# Reshaping a minibinder against CheD

The surface this binder covers has a helix at its center, with loops alongside and the target's extended C-terminal tail nearby. The target is a probable chemoreceptor glutamine deamidase, CheD, from a Gammaproteobacteria bacterium, and the 65-residue minibinder meets it mostly with four strands. Every structure and every effect on binding here is a computed prediction, and none has been measured.

Target sequence: MDAALNHASRASPPKVLPGFESIAMYWDNTHQQYSARIKPGEFYVTRGEEIITTVLGSCVAACIRDKVSGIGGVNHFMLPDSGGGDNGKPVTESARYGSYAMEVMINTIMSHGGRRGALEVKLFGGSRVLRSASDIGDQNIVFVRAYLRDEGLDVVGEDLGGVNPRKIVYFPATGKTLVKKLPMENEQKIEREEARYRRSLNVQPVSGDIDLF

Starting binder: SRVTRRTVEAEVRLPDGAVYPATALLVERRYPDGSVLRYAIVHFKDASSLPDPAKRRHFMRDPFR

Co-folded model of the target and the binder:
Amino acid sequence: MDAALNHASRASPPKVLPGFESIAMYWDNTHQQYSARIKPGEFYVTRGEEIITTVLGSCVAACIRDKVSGIGGVNHFMLPDSGGGDNGKPVTESARYGSYAMEVMINTIMSHGGRRGALEVKLFGGSRVLRSASDIGDQNIVFVRAYLRDEGLDVVGEDLGGVNPRKIVYFPATGKTLVKKLPMENEQKIEREEARYRRSLNVQPVSGDIDLF
Amino acid sequence: SRVTRRTVEAEVRLPDGAVYPATALLVERRYPDGSVLRYAIVHFKDASSLPDPAKRRHFMRDPFR
């Protein structure tokens, strides 16, 4: 609801699904909807009408929805540095993290009523920003395409690669996606944020040792 | 690659020593070169009882040992 049309109020913030309480949420006047703003390393899933926004440099976003029910989400990830080029399996740790980033969101969608056979995917990002590790954007693209092919998931749209950062706005309820190429002058700030994220992946593994009974 | 998945009811011991009920999605990816990637995604049933409720979902490196 437009705040001006409601004079002094807008629709109440959505009740987020469990585990998303810390995701930044704001009212988007342009789209007259609450928006979850996700940062590198985050994902968000909703059954509701809120939109999801993120800004991408070399990271990739997968936008995934159940096209019947409208439950869907967006992730924002990149592969960590694998650290091992001479042992014959340098991508194993990167593939594990990339698989986690995709699987945890897909599993969350399905655990809240999504059905794998109804999923559709759009892919964005993977640009070559500034003087970062020269092909990380391409590596992220190669990974996510291979993952989705192996999973048999239907990629219905993409805007990948190039040299410009992107802002995306995803509407899970309908599948609509808006993509804006950002000016090159924004590139340094985006690259710094993504570099910080990538360093955190190399220092802090996503999970520790746990015992499963 | 070939991918297998199964969901199990489980109890999960965290580093704090306590045990929490969960469901676990166990995933195995077998690649043509013979290599295998295994991981689990754990969803704890009661996030309010966790030391860090934001960690309701948890990733294991190799749950099969």
């Amino acid at each position: 609801m437009d705040a001006a049309l409601n004079h002094a109020s807008r629709a109440s913030p959505p009740k987020v699904l469990p585990g998303f309480e810390s995701i930044a949420m704001y009212w988007d006047n342009t789209h007259q909807q609450y928006s979850a703003r996700i940062k590198p390393g985050e994902f968000y899933v909703t059954r509701g009408e809120e939109i999801i926004t993120t800004v991408l440099g070399s990271c990739v976003a997968a936008c995934i929805r159940d096209k019947v029910s409208g439950i869907g989400g967006v992730n924002h990830f990149m592969l960590p540095d694998s650290g091992g080029g001479d042992n014959g399996k340098p991508v194993t740790e990167s593939a594990r993290y990339g698989s986690y980033a995709m699987e945890v969101m897909i599993n969350t969608i399905m655990s809240h009523g999504g059905r794998r056979g109804a999923l559709e995917v759009k892919l964005f990002g993977g640009s070559r920003v500034l003087r970062s590790a020269s092909d990380i954007g391409d590596q992220n693209i190669v990974f996510v395409r291979a993952y989705l092919r192996d999973e048999g998931l239907d990629v219905v749209g993409e805007d990948l690669g190039g040299v410009n950062p992107r802002k995306i706005v995803y509407f899970p309820a309908t599948g609509k996606t808006l993509v804006k190429k950002l000016p090159m002058e924004n590139e340094q700030k985006i690259e710094r944020e993504e570099a910080r994220y990538r360093r955190s992946l190399n220092v802090q593994p996503v999970s520790g040792d746990i015992d499963l009974f | 690659s070939r991918v297998t998945r199964r969901t199990v009811e489980a109890e999960v011991r965290l580093p704090d020593g306590a045990v929490y009920p969960a469901t676990a999605l166990l995933v195995e990816r077998r690649y043509p070169d013979g290599s295998v990637l295994r991981y689990a995604i754990v969803h704890f049933k009661d996030a309010s009882s966790l030391p860090d409720p934001a960690k309701r979902r948890h990733f294991m490196r190799d749950p099969f040992r």

Each step mutates the running best, which is at first the starting binder.

## The third strand and the central helix

Step 1 combines E11V, Y39A and R61S. Binder Glu11 pairs its backbone with target Phe213, Tyr39 lies against Ser99 and hydrogen-bonds to Glu103, and Arg61 holds Arg96. The binder bearing these mutations is predicted to engage the target less tightly, so they are dropped. No reliable pose emerges. Removing the ring at 39 plausibly leaves a gap against the helix, though any of the three could contribute.

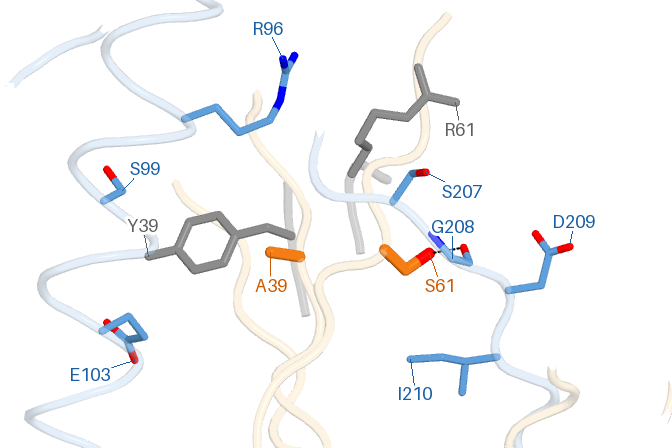
R61S and Y39A near target Arg96, Ser99 and Glu103, with old side chains gray, new ones orange and target residues blue. Only one of the repeated predictions is pictured each time, with dashes for its possible hydrogen bonds; the description keeps to bonds found in a majority of the models.

Step 2 makes I41V and R61K. Binder Ile41 rests on target Glu103 and Val104, while Arg61 touches Arg96 and hydrogen-bonds to it through the backbone. With both mutations, the binder appears in the model to bind more tightly, and it becomes the running best. Val41 adds contact with target Tyr100, as does Tyr39, while Lys61 only grazes Arg96. The smaller valine may let the sheet settle closer to the helix.

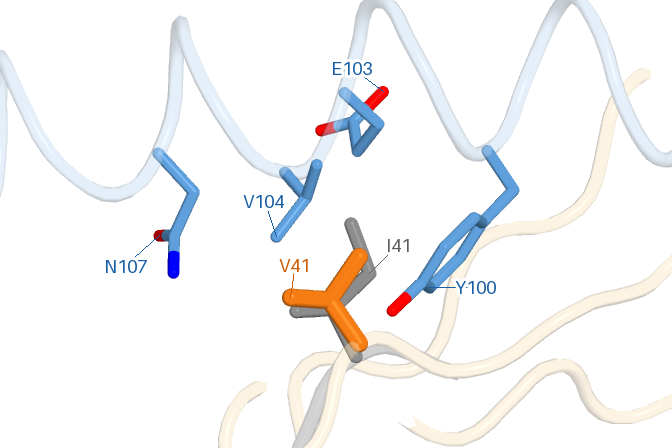
I41V beside target Tyr100, Glu103 and Val104.

Step 3 tries L37M and Y39W. Binder Leu37 touches target Val91 and Arg96, and Tyr39 spans Arg96, Ser99, Tyr100 and Glu103. Once these mutations are in place, the binder is expected to bind far more loosely, and they are discarded. The model cannot place it with confidence. Tryptophan may be too bulky for this spot on the helix.

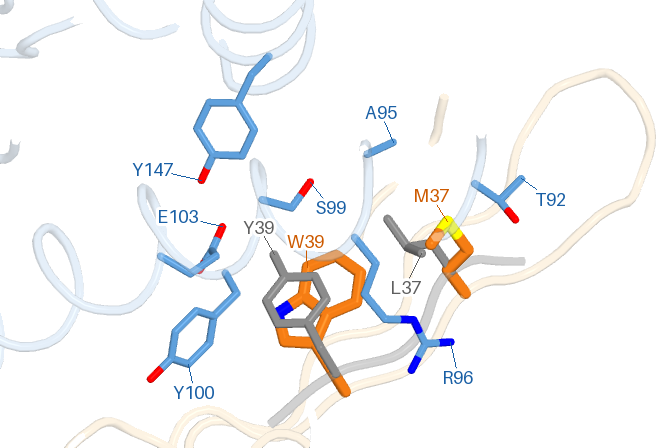
Y39W and L37M near target Ala95, Arg96, Ser99 and Tyr100.

Step 4 makes E9P, L37M and Y39F. Binder Glu9 pairs its backbone with target Phe213, while Leu37 and Tyr39 sit as before, the tyrosine hydrogen-bonded to Glu103. Predicted binding is enhanced, and all three carry forward. Pro9 keeps the pairing and leans on Phe213, Met37 also reaches Ala95, and Phe39 retains the ring contacts without the hydrogen bond. Added nonpolar contact may explain the gain. Since methionine is acceptable here, tryptophan is the likelier culprit in step 3.

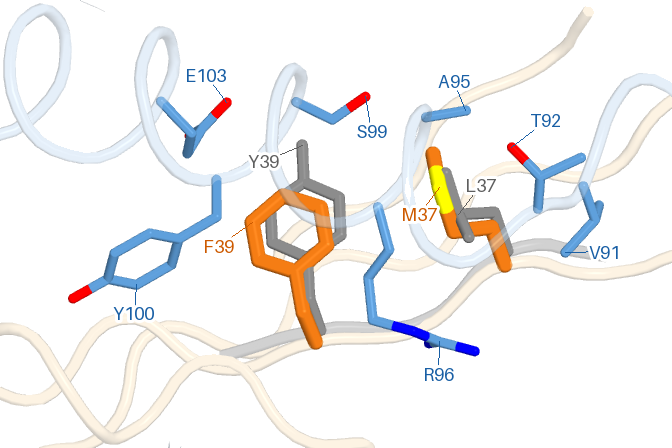
Y39F and L37M against target Val91, Ala95, Arg96 and Tyr100.

## The outer strands and the target's tail

Step 5 introduces P9E and F59M. Binder Pro9 sits against target Phe213, and Phe59 touches Val206 in this pose. Put simply, the pair is predicted to make the binder stick less tightly, and it is not kept. Met59 meets target Arg96 and Tyr100, but Glu9 finds no lasting partner, and binder Pro15 and Val42 lose Ser207 and Ile210. A looser hold on the tail is a plausible cause.

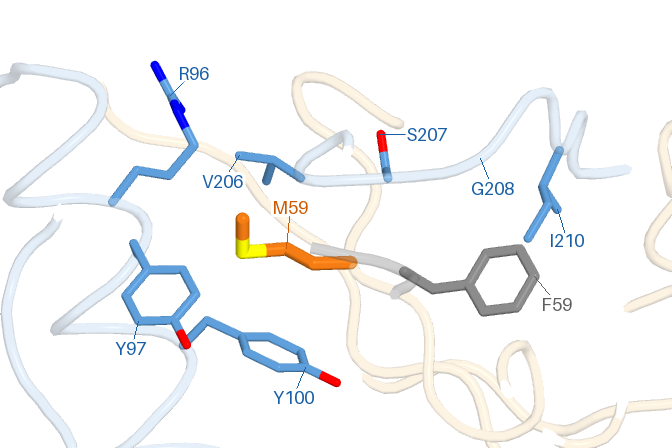
F59M between target Arg96, Tyr100 and Val206.

Step 6 changes the binder by E11R, V19R and R57H. Binder Glu11 now pairs its backbone with target Asp211, putting like charges close together. Val19 has no regular partner, and Arg57 just brushes target Gly41 and Tyr100. What follows is a predicted improvement, and a new running best. Arg11 keeps the pairing and touches Phe213, Arg19 forms a salt bridge with Asp211, and His57 nestles against target Phe43 and Val104. Binder Arg13 shifts its salt bridge from Asp211 to Asp209. Positive charge probably suits the acidic tail, though the histidine could matter too.

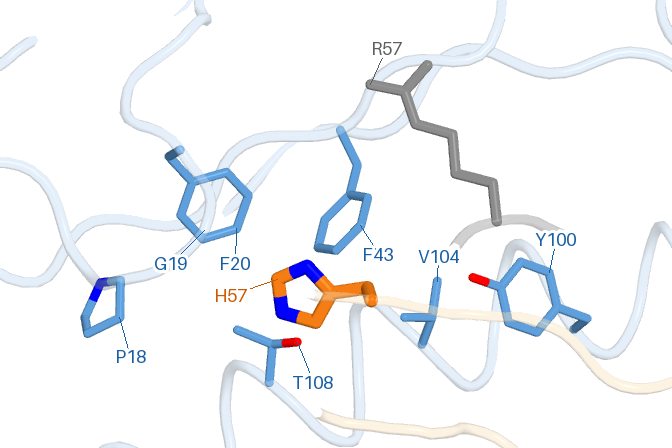
R57H near target Phe43, Tyr100 and Val104, with the old binder laid onto the new pose.

Step 7 makes R11K, R19K and R38K. Binder Arg11 and Arg19 engage target Asp211, and Arg38 makes a backbone hydrogen bond to Arg96. The binder bearing the lysines is predicted to engage the target about as tightly as the running best, which stays in place. These contacts all survive, presumably because lysine supplies the same backbone and charge.

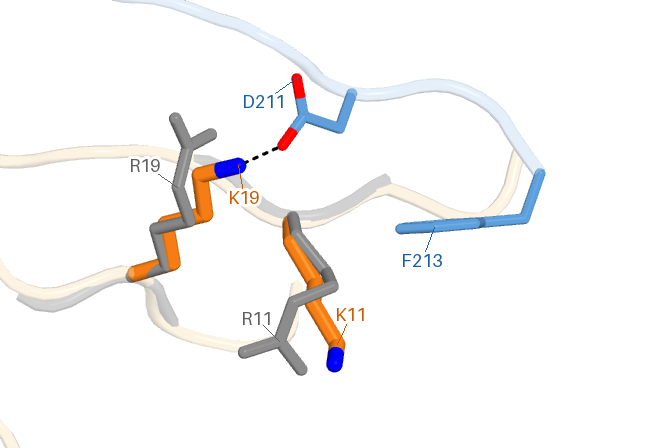
R11K and R19K beside target Asp211 and Phe213.

Step 8 pairs H58I with F59L. Binder His58 touches target Val206, and Phe59 now lies across Arg96, Tyr97 and Tyr100. With these mutations, the modelled binder appears to bind more tightly, so both are kept. The new side chains preserve those contacts, and the backbones of binder His57 and Ile58 gain hydrogen bonds to target Tyr100, although some packing around Glu103 is lost. Aliphatic side chains may let this strand approach the tyrosine more closely.

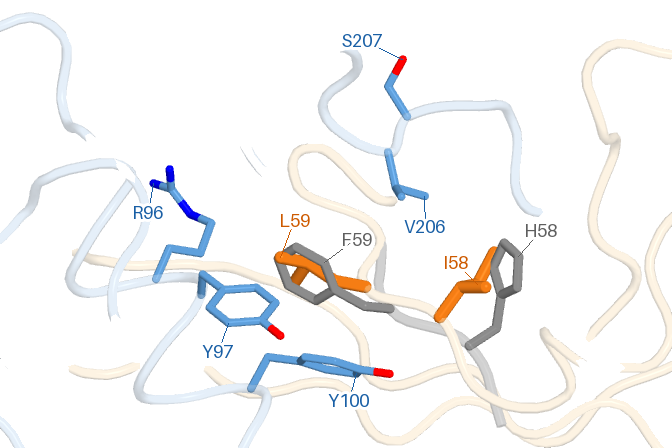
F59L and H58I near target Arg96, Tyr97, Tyr100 and Val206.

## The sheet face, from the tail to the helix tip

Step 9 combines A10V, V12R and V41D. Binder Ala10 and Val12 skim the tail around target Ile210, while Val41 rests on Tyr100 and Val104. Once they are replaced, the binder is predicted to bind far more loosely, and the variant is dropped. It has no dependable pose. Burying aspartate against a nonpolar patch is likely costly, and the larger residues at 10 and 12 may crowd the tail.

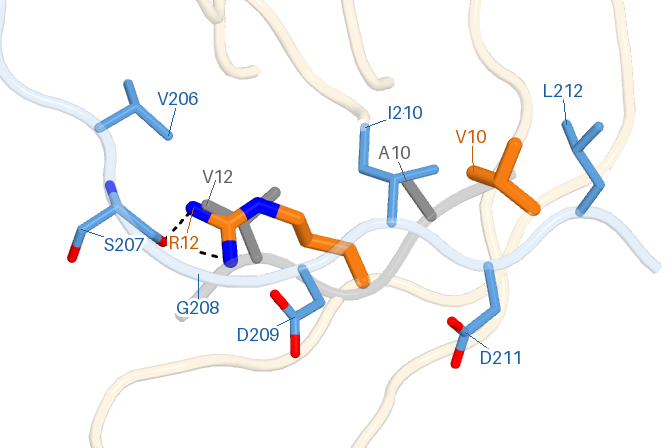
A10V and V12R along target Asp209, Ile210, Asp211 and Leu212.

Step 10 tries R19N, A24I and M37W. Binder Arg19 bridges to target Asp211, Ala24 lightly touches Ile210, and Met37 fits among Val91, Ala95 and Arg96. Computed binding is sharply diminished, so none is kept. With no trustworthy pose, the cause is uncertain: asparagine gives up a charge, and both other mutations add bulk.

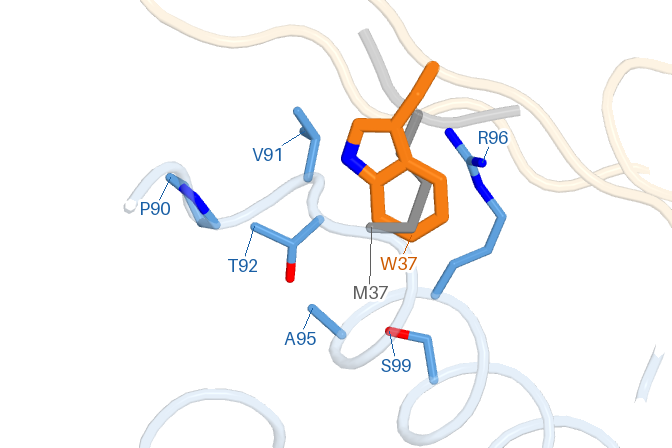
M37W near target Val91, Ala95 and Arg96.

Step 11 makes Y31F and V41Y. Binder Tyr31 covers target Pro90 and Val91, just ahead of the helix, and Val41 sits on Tyr100 and Val104. Put simply, the pair is expected to make the binder stick far less tightly, and it is set aside. The model settles on no clear complex. Y31F removes only a hydroxyl, so a large ring forced into valine's space is the stronger suspect.

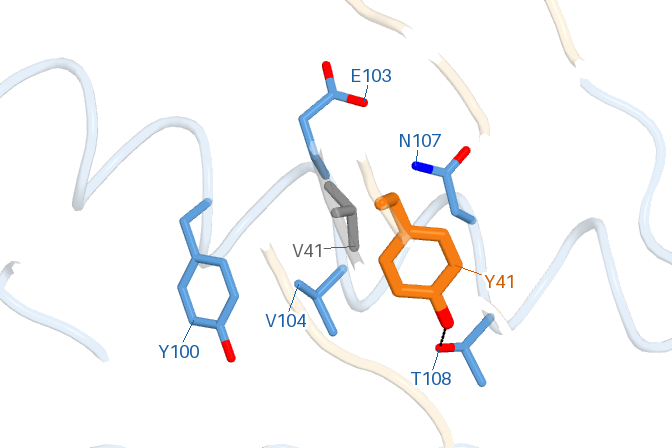
V41Y facing target Tyr100, Glu103 and Val104.

Step 12 changes the binder by R6A and Y31M. Binder Arg6 barely reaches target Leu212, while Tyr31 lies over Pro90 and Val91. The predicted result is weaker binding, and the running best stands. Neither new residue keeps a steady contact, binder Met37 loses Val91, and Ile58 loses its hydrogen bond to Tyr100. The ring at 31 may help seat this end of the sheet.

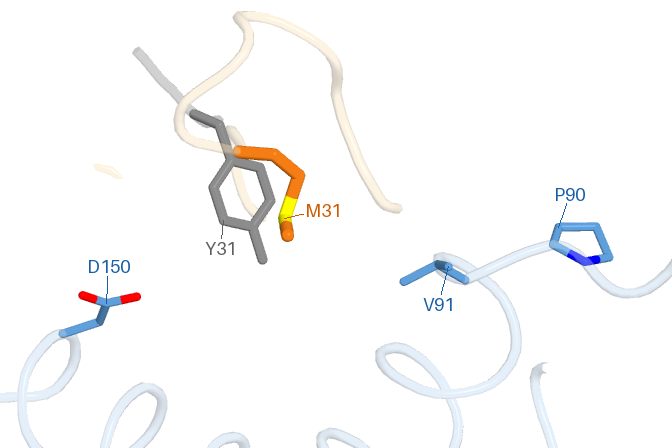
Y31M near target Pro90 and Val91.

Step 13 introduces M37E and I58S. Binder Met37 touches target Val91, Ala95 and Arg96, and Ile58 contacts Val206 and Tyr100. The binder bearing this pair is predicted to engage the target far less tightly, and is rejected. Glu37 forms a salt bridge with Arg96, and Ser58 still touches Val206. However, the backbone hydrogen bonds from binder positions 38 and 58 disappear, as does Tyr31's hold on Pro90 and Val91. The new charge pair seemingly cannot repay those losses.

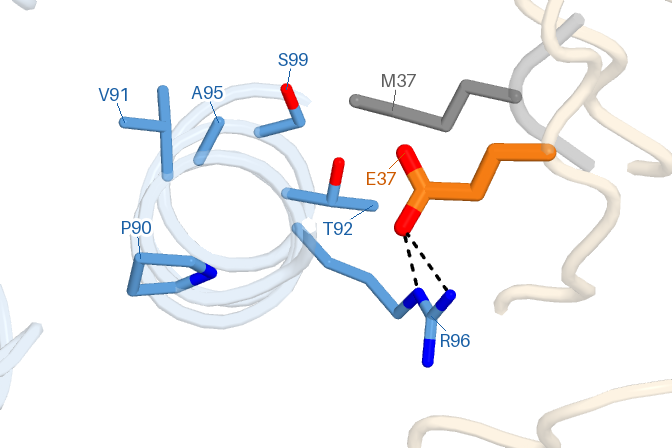
M37E among target Val91, Thr92, Ala95 and Arg96.

## Contacts around the rim

Step 14 makes R11E, A24V and R56K. Binder Arg11 meets target Asp211 and Phe213, Ala24 grazes Ile210, and Arg56 touches target Pro18 and Gly19. With these mutations, the binder appears in the model to bind about as tightly, and the running best is unchanged. Glu11 keeps the same contacts, Val24 presses on Ile210, and Lys56 retains Gly19. Position 11 probably depends more on backbone than on charge, although better packing at 24 could mask a cost.

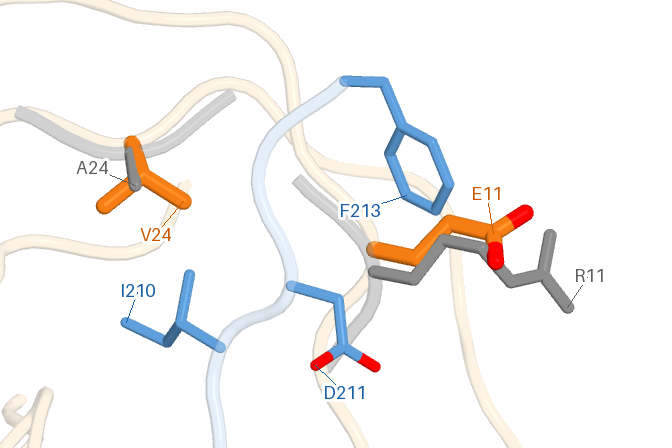
R11E and A24V near target Ile210, Asp211 and Phe213.

Step 15 combines Y31M and L59F. Binder Tyr31 covers target Pro90 and Val91, and Leu59 rests on Arg96, Tyr97 and Tyr100. Once both are swapped, the binder is expected to bind far more loosely, so neither is kept. Met31 only brushes Ala95. Phe59 keeps leucine's partners, but binder Ile58 loses its hydrogen bond and Lys61 loses Arg96. The drop exceeds that of step 12, which shares Y31M, hinting that leucine fits better at 59.

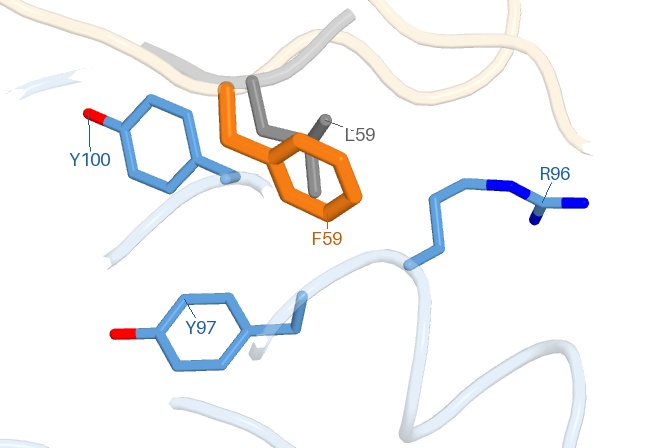
L59F against target Arg96, Tyr97 and Tyr100.

Step 16 tries R5M, R11Q and M37S. Binder Arg5 forms salt bridges with target Glu103 and Glu151, Arg11 pairs with Asp211, and Met37 touches Val91, Ala95 and Arg96. Predicted binding is greatly diminished, and the mutations are dropped. No convincing pose remains. Position 11 accepts either charge, so the lost charge at 5 and the shortened side chain at 37 are likelier causes.

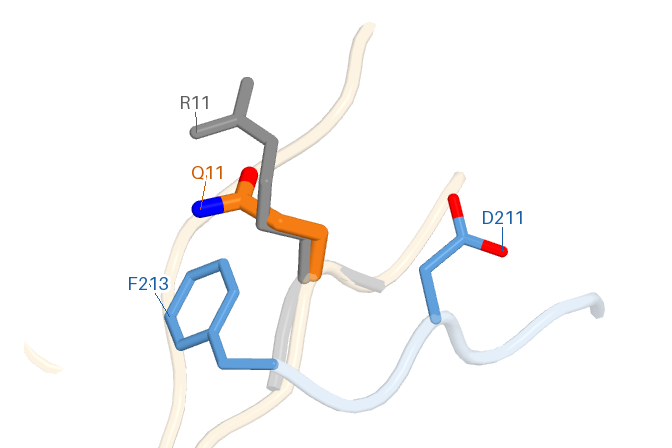
R11Q near target Asp211 and Phe213, with the variant laid onto the earlier design's pose.

## What this surface asks of a binder

The overall best comes from step 8 and carries E9P, E11R, V19R, L37M, Y39F, I41V, R57H, H58I, F59L and R61K. It is predicted to bind far better than the start, with a confidently modelled interface.

Final binder: SRVTRRTVPARVRLPDGARYPATALLVERRYPDGSVMRFAVVHFKDASSLPDPAKRHILMKDPFR

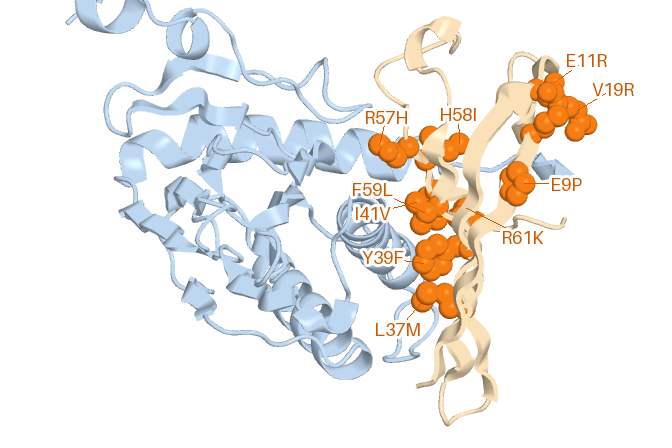
The final complex, with the target pale blue, the binder pale orange and side chains that differ from the start as orange spheres.

Most mutations arrive in groups, so individual preferences are inferences. Over the target's helix and the loop before it, the predictions favor a closely fitted, largely nonpolar binder face: an aromatic ring at 31, methionine at 37, phenylalanine at 39 and a small branched residue at 41. The fourth strand does well with His57, Ile58 and Leu59, which go with backbone hydrogen bonds to target Tyr100.

Along the tail, the predictions favor backbone pairing from binder positions 9, 11 and 13 to target Phe213, Asp211 and Asp209, with proline at 9 and some freedom at 11. Positive side chains at binder positions 5, 13, 19, 29 and 61 meet the surrounding acidic residues.

The predictions argue against tryptophan or polar residues at 37, alanine or tryptophan at 39, aspartate or tyrosine at 41, methionine at 31, and trading close packing for an extra salt bridge.